Side-chain replacements in an antibody Fv modelled against a bacterial anti-sigma factor antagonist

The starting design is an antibody Fv whose heavy (VH) and light (VL) variable domains sit across several helices and adjoining loops of a bacterial anti-sigma factor antagonist. All structures and effects on binding described here are computational predictions, not laboratory measurements.

Target sequence: MMFSKTVEGDAIRIEISGQLDSMTAPELRPSFEALLQENPKRIVLDLSGLRLIDSSGVGAIVSLFKQVRAAGGAFEVVGVQGQPRSIFQVLRLDRVFNIA

Starting design: VH: DVQLQESGPSLVKPSQTLSLTCSVTGDSVTSFGWSWIRKFPGNRLEYMGYVHFDGDIFYNPSLKSRISITRDTSKNQYYLDLNSVTTEDTATYYCANGLQEYWGQGTLVTVSA VL: DIVLTQSPATLSVTPGNSVSLSCRASQSVENYLHWYQQKSHESPRLLIKFASILESGIPSRFSGSGSGTDFTLSINSVETEDFGMYFCQQSSDSNRTFGGGTKLEIK

Folding the sequences together gives this model.
């Protein structure tokens, strides 16, 4: 699992690649906490490099989404494909994140 | 690790409401979806419905007028209510997470006069 | 409702031999087809998700194949702990229906 953060204009772009599961999702906690301290106005979560996700990974993303939205920020998900896309569809997250 | 445990009565009289609780540890009931499934005598499984992280609900059409699935975030629990039960509702009831990776142990509920 | 038809209803096998279990859907479910094992007095256990992806912790002698309407669960070299019920389930819609099951028993 690889995490990267880039400032792009008024947005913060977050990339997560590889596998996001019960073994790797806890590794994101410090990075997400630091991100939330910045009180971001807009997050673009790029999952194009994510190959596999489970319930632990979904929970981490949903938690971030809720906290950004609660603080008044915008949050979008882009690039989701393969197994992660199927997971999002089964859990009806595709309509929550407006994934086309 | 996520763990789920069903609790509630093992015997319910016809026409009453069957009420079950699923207690969740290792995850929040507001993270994503949570499901109820039942297994009838004779090994037939029936998907009953779910509650989604944003409160969205699905109920099996065969149960729609009788079923309610709710949650209590302060207790990290979600619930099944099935109204107006008959002996045909005798089954083992399971709770499971939204991808059905984790299941409770199941609780047998007998509907009998 | 999407109906899943599992066959055979009962399959008798000597440990060490290989078997295949069939699940046929009444309409296409794409790859939204999952397999569960349930032994006596236990809860269902997820084996295969999305037709062919092995769940973590499941022995590699289990595999799944198929798409659309025709799906197969294969068990290479059946072991004694494999006897029990096997169910398919679809999740292509919210009414996530199950098949009727196949009982795998010792010959």
């Amino acid at each position: 699992m690889m995490f990267s953060k880039t400032v792009e204009g008024d947005a913060i772009r977050i990339e997560i690649s590889g596998q996001l599961d019960s073994m790797t999702a806890p590794e994101l906690r410090p990075s997400f906490e630091a991100l939330l301290q910045e009180n971001p106005k807009r997050i673009v979560l790029d999952l194009s490099g994510l190959r596999l996700i489970d319930s632990s990974g979904v929970g981490a993303i949903v938690s971030l989404f809720k906290q950004v939205r609660a603080a008044g920020g915008a949050f979008e998900v882009v690039g989701v494909q393969g197994q992660p896309r199927s997971i999002f569809q089964v859990l009806r997250l595709d309509r929550v994140f407006n994934i086309a | 690790d996520v763990q789920l445990q069903e609790s509630g009565p093992s015997l319910v009289k016809p026409s009453q409401t069957l009420s079950l609780t699923c207690s969740v540890t290792g995850d929040s009931v507001t993270s994503f979806g949570w499901s109820w499934i039942r297994k009838f005598p004779g090994n037939r499984l029936e998907y009953m419905g779910y509650v989604h992280f944003d409160g969205d609900i699905f109920y099996n059409p065969s149960l729609k007028s009788r079923i309610s699935i709710t949650r209590d975030t302060s207790k990290n629990q979600y619930y099944l209510d099935l109204n107006s039960v008959t002996t045909e509702d005798t089954a083992t009831y399971y709770c499971a997470n939204g991808l059905q990776e984790y299941w409770g142990q199941g609780t047998l509920v007998t509907v009998s006069a | 409702d999407i109906v899943l038809t599992q066959s055979p209803a009962t399959l008798s096998v000597t440990p060490g031999n290989s078997v295949s279990l069939s699940c046929r859907a009444s309409q296409s479910v794409e790859n939204y087809l999952h397999w569960y094992q349930q032994k006596s007095h236990e809860s269902p256990r997820l084996l295969i998700k999305f037709a062919s992806i092995l769940e973590s912790g499941i022995p590699s002698r289990f595999s799944g194949s198929g798409s659309g309407t025709d799906f197969t669960l294969s068990i290479n070299s059946v072991e004694t702990e494999d006897f029990g019920m096997y169910f398919c389930q679809q999740s292509s819609d919210s009414n996530r229906t199950f098949g009727g099951g196949t009982k795998l028993e010792i010959k």

Numbering is sequential along each chain. Binder residues are marked VH or VL, and unmarked residues belong to the target. VH F53 covers a largely hydrophobic patch around V62, while VH L99 lies against I87, V90 and L91. Polar contacts reach S55, K66, Q89 and R95. Each design is built on and compared with the best so far, called the working design, which is initially the starting Fv.

The first design combines VH F53L, VH D56W and VL Y32H. VH F53 touches V62, F65, K66, L93 and V96, VH D56 forms a salt bridge with R95, and VL Y32 contacts S86, Q89 and V90. Together the replacements greatly weaken predicted binding. No reliable pose emerges, though shrinking a hydrophobic anchor while removing a charge pair is plausibly costly.

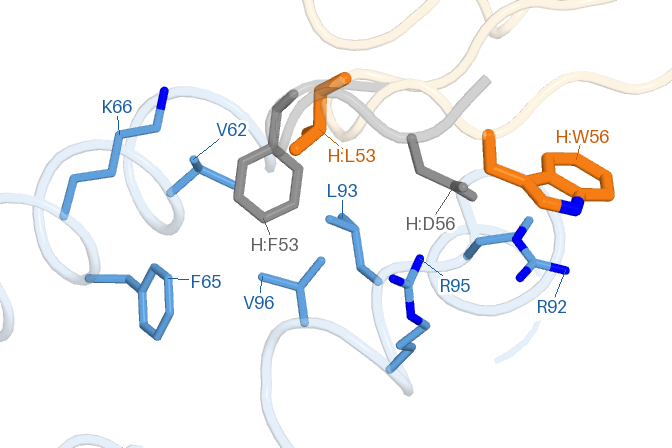
VH F53L and VH D56W near V62, F65, R95 and V96, with old side chains gray, new ones orange and target residues blue. Here and below, any dashes link polar atoms that lie close in one sampled model; a bond that most other predictions lack is treated as absent in the text.

VL Y32F and VL R96V alter a tyrosine that hydrogen-bonds to Q89 and an arginine that hydrogen-bonds to the V90 backbone. Bearing both, the binder is predicted to bind far less strongly. Its placement is uncertain, but neither new side chain can make the original bond.

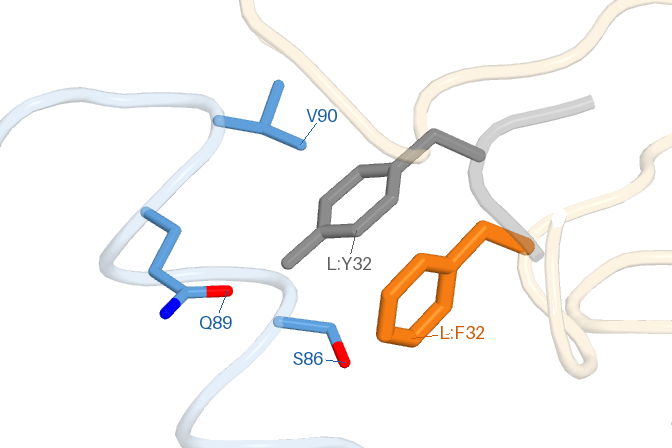
VL Y32F with S86, Q89 and V90.

VH D54T changes a residue that grazes R95 and V96, and VL S91A one that rests on V90. One would expect this variant to bind much more weakly than the working design. The model cannot place it confidently, and the modest original contacts do not explain so large a loss.

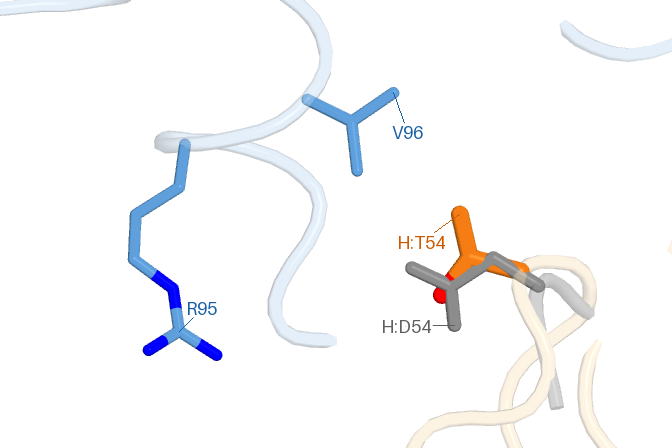
VH D54T with R95 and V96.

VH G98L and VL-facing loop neighbour VH L99P both lie in CDR-H3, where the glycine brushes L91 and the leucine meets I87, V90 and L91. The change severely hurts predicted binding. No dependable pose results; losing glycine's flexibility beside a rigid proline may distort the loop.

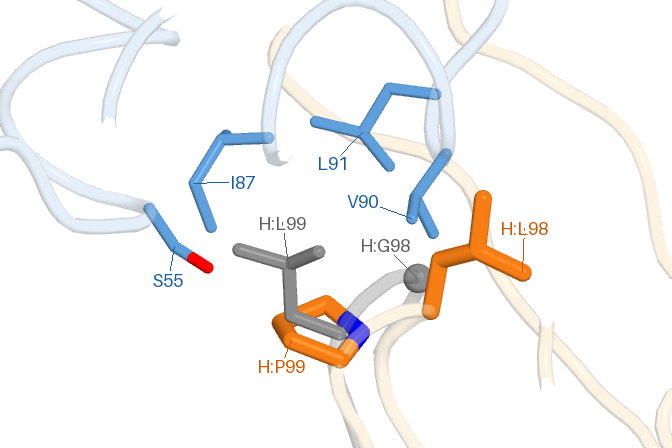
VH G98L and VH L99P laid onto the earlier design's pose, with S55, I87, V90 and L91.

The next design carries VH S31N, VH F53P and VL Y32Q. The serine lies at the edge of V62 and K66, the phenylalanine covers the V62 patch, and the tyrosine spans S86, Q89 and V90. The combination weakens computed binding. VH N31 packs against V62 and hydrogen-bonds to K66, but VH P53 retains only L93, and VL Q32 only skims S86 and V90. VL F50 and VL S91 also lose V90, so lost packing probably outweighs the gains.

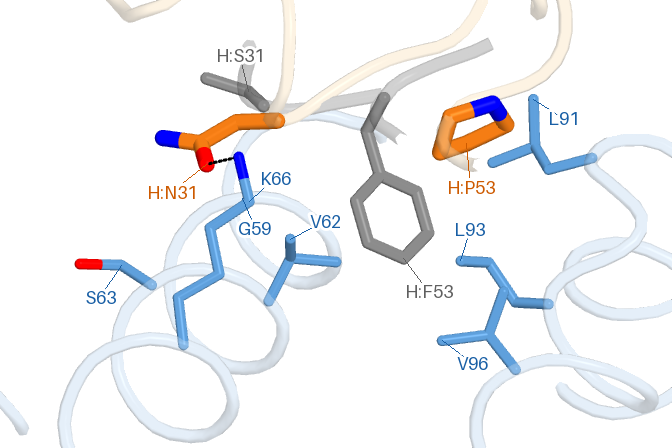
VH F53P and VH S31N with V62, K66, L93 and V96.

VH F32I, VH N97G and VL R96Y replace residues that respectively touch S55 and V58, hydrogen-bond to S55, and hydrogen-bond to the V90 backbone. With these, the binder is predicted to hold the target far less strongly, and no trustworthy pose is found. Both designs lacking VL R96 fare poorly, although neither isolates it.

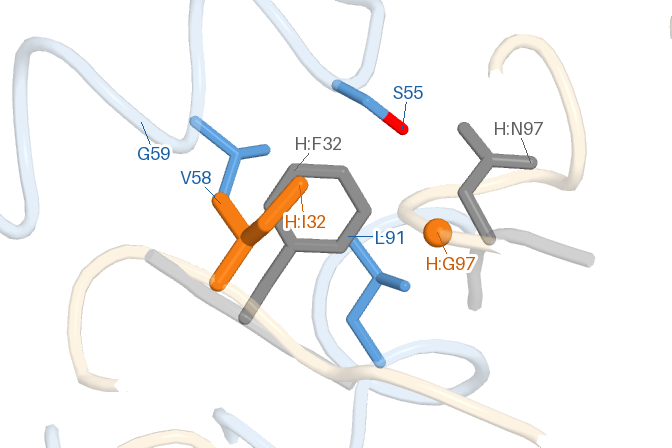
VH F32I and VH N97G with S55, V58, G59 and L91.

VH F53M alone replaces the ring covering the V62 patch. This variant would be expected to bind more weakly than the working design. Methionine keeps V62, L93 and V96 but loses F65 and K66, while VH H52 trades packing on L91 for a bond to the R92 backbone. In this setting, the broader ring seems to fill the patch better.

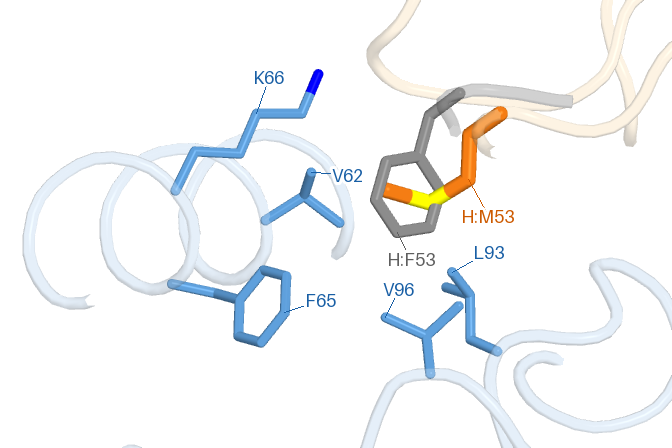
VH F53M with V62, F65, K66, L93 and V96.

VH F32L alone replaces the ring resting on S55 and V58. The change is roughly neutral for predicted binding and is not kept. Leucine makes the same contacts, suggesting that aromaticity is unnecessary here.

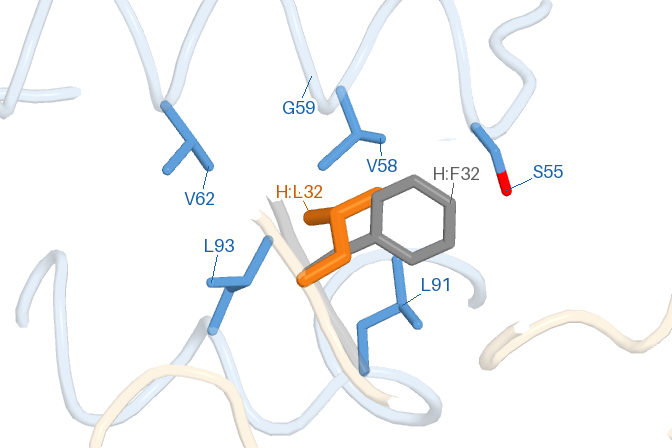
VH F32L with S55, V58 and V62.

VH G33L, VL Y32I and VL S92K come together. The glycine scarcely reaches L91, the tyrosine contacts S86, Q89 and V90, and the serine has no stable partner. The set strengthens predicted binding and becomes the working design. VH L33 packs against L91 and R92, VL I32 touches Q89, and VL K92 makes a backbone hydrogen bond with R92. VH H52 loses packing on L91, VH N97 its bond to S55, and VL I53 its contact with Q83. Better coverage of L91 and R92 may compensate, but no replacement can be credited separately.

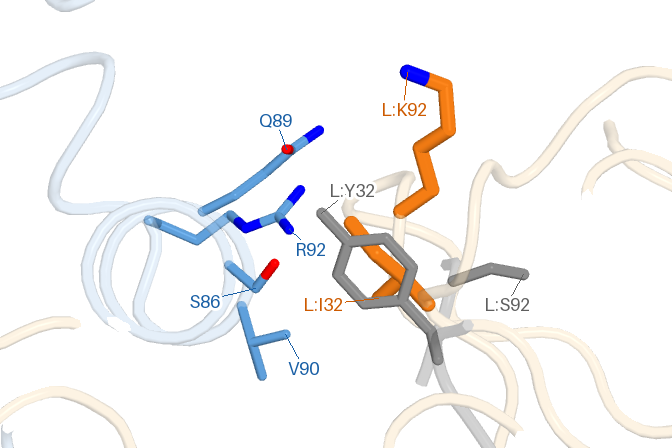
VL Y32I and VL S92K with S86, Q89, V90 and R92.

VH F32W, VH G98Y and VL S91V each add bulk. VH F32 now touches V58, G59, V62 and L91, VH G98 grazes V90 and L91, and VL S91 meets V90 and makes a backbone hydrogen bond with R92. So substituted, the binder is modelled to bind less strongly. Tryptophan keeps the same partners and tyrosine packs on L91, but valine retains only V90. Despite new VL contacts with S86, VH T30 loses its backbone bond to K66, VH L33 loses L91 and VH L99 loses I87, which suggests crowding.

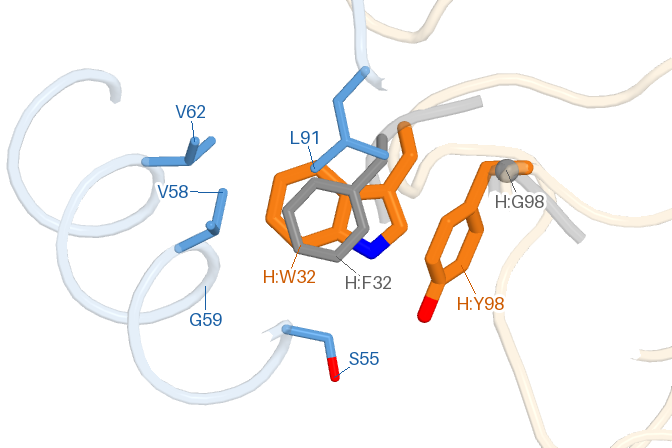
VH F32W and VH G98Y with V58, G59, V62 and L91.

VH F32L and VH F53M are now paired. The first ring touches V58, G59, V62 and L91, and the second V62, K66, L93 and V96. One would expect this variant to bind more tightly, and it becomes the working design. VH L32 contacts V58, V62, L91 and L93, while VH M53 keeps only V62. VH H52 gains a bond to the R92 backbone, as VH D54 leaves V96 and VL I32 leaves Q89. Neither replacement helped alone in the starting Fv, so the benefit apparently depends on their pairing, the intervening replacements, or both.

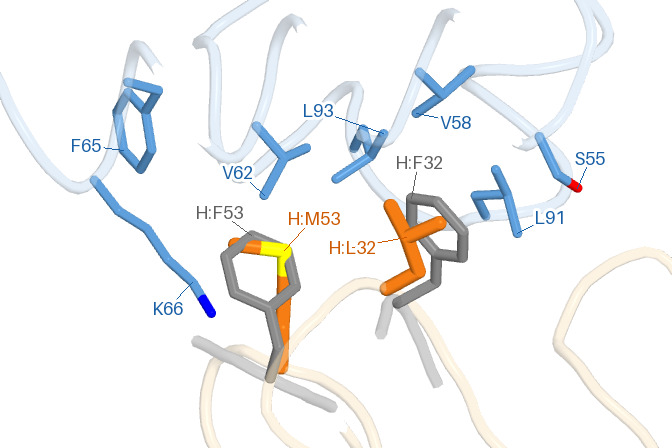
VH F32L and VH F53M with V58, V62, L91 and L93.

VH G98W and VH E101S change the glycine beside V90 and L91 and a glutamate that hydrogen-bonds to S55. The pair badly hurts predicted binding. Tryptophan reaches I87, V90 and L91, but serine has no lasting contact. Some packing appears elsewhere, yet VH L33 loses L91, VH L99 loses I87 and VH H52 loses its R92 backbone bond. The large ring probably displaces its neighbours, and the missing S55 bond may add to the cost.

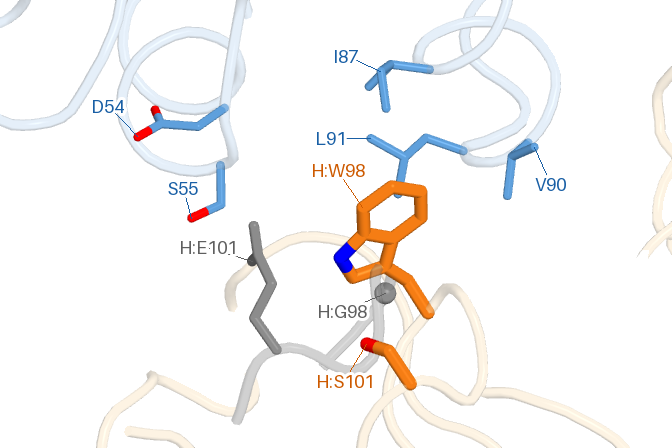
VH G98W and VH E101S with S55, I87, V90 and L91.

VL D93S replaces an aspartate in marginal contact with R92. It leaves computed binding essentially unchanged and is not adopted. Serine makes a backbone hydrogen bond with R92, so the negative charge appears dispensable.

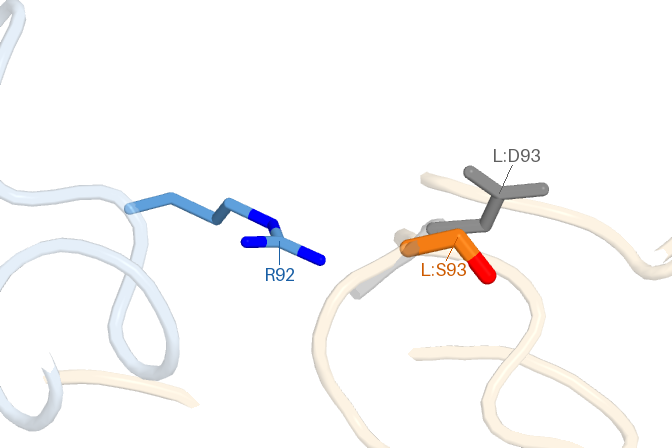
VL D93S with R92.

VL F50V shrinks a side chain lying on S86, I87 and V90. Bearing it, the binder is predicted to bind more strongly, and this becomes the working design. Valine touches Q83, S86 and I87. VH L99 also reaches D54, VH E101 bonds to the S55 backbone, and VL I32 regains Q89. The smaller side chain may let both domains settle closer.

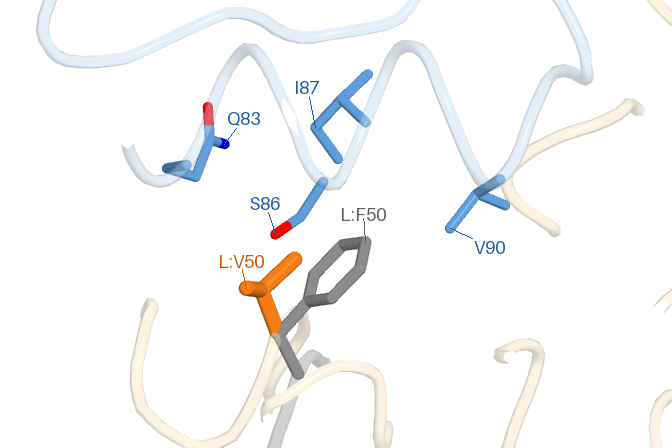
VL F50V with Q83, S86, I87 and V90.

VH T30E and VH D54F replace a threonine making a backbone hydrogen bond with K66 and an aspartate just touching V96. This variant is expected to bind about as tightly as the working design and is not retained. VH F54 packs against F65 and V96, and VH L32 and VH Y50 gain contacts. However, VH E30 only brushes K66 and VL S94 loses its bond to R92, so gains and losses may cancel.

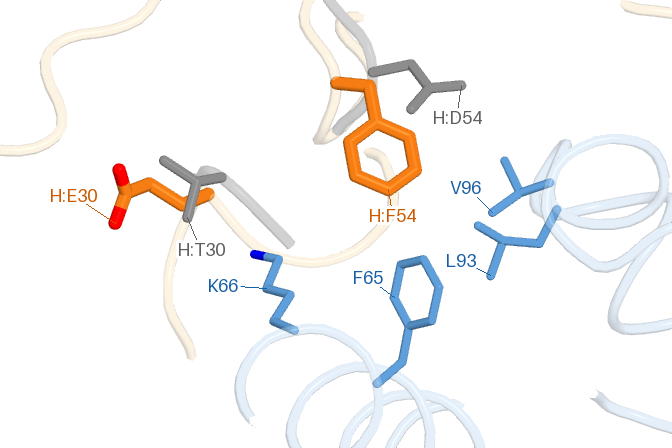
VH T30E and VH D54F with F65, K66 and V96.

The best design overall carries VH F32L, G33L and F53M with VL Y32I, F50V and S92K. It has a confidently modelled interface and is predicted to bind far better than the starting Fv.

Final design: VH: DVQLQESGPSLVKPSQTLSLTCSVTGDSVTSLLWSWIRKFPGNRLEYMGYVHMDGDIFYNPSLKSRISITRDTSKNQYYLDLNSVTTEDTATYYCANGLQEYWGQGTLVTVSA VL: DIVLTQSPATLSVTPGNSVSLSCRASQSVENILHWYQQKSHESPRLLIKVASILESGIPSRFSGSGSGTDFTLSINSVETEDFGMYFCQQSKDSNRTFGGGTKLEIK

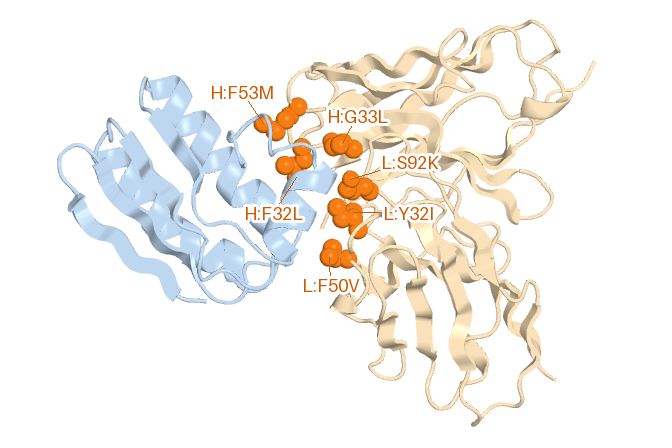
The whole final complex, with the target pale blue, the binder pale orange and side chains that differ from the start as orange spheres.

For this target, the predictions favor medium-sized, nonaromatic hydrophobic side chains in combination: VH L32 and VH M53 at the V58 and V62 patch, VH L33 on L91, and VH L99 across I87, V90 and L91. Compact VL V50 suits the helix bearing Q83, S86 and I87, the only gain traced to a single replacement, and VL I32 meets Q89 alongside it.

The favored designs also keep polar partners around this core: VH N97 and VH E101 for S55, VH T30 for K66, VH D56 for R95, VL R96 for the V90 backbone, and VH H52 and the VL 91–94 stretch for R92. Mostly on the evidence of combined replacements, the predictions argue against bulk at VH 98, proline at VH 53 or VH 99, and removal of the charged side chains at VH 56, VH 101 or VL 96.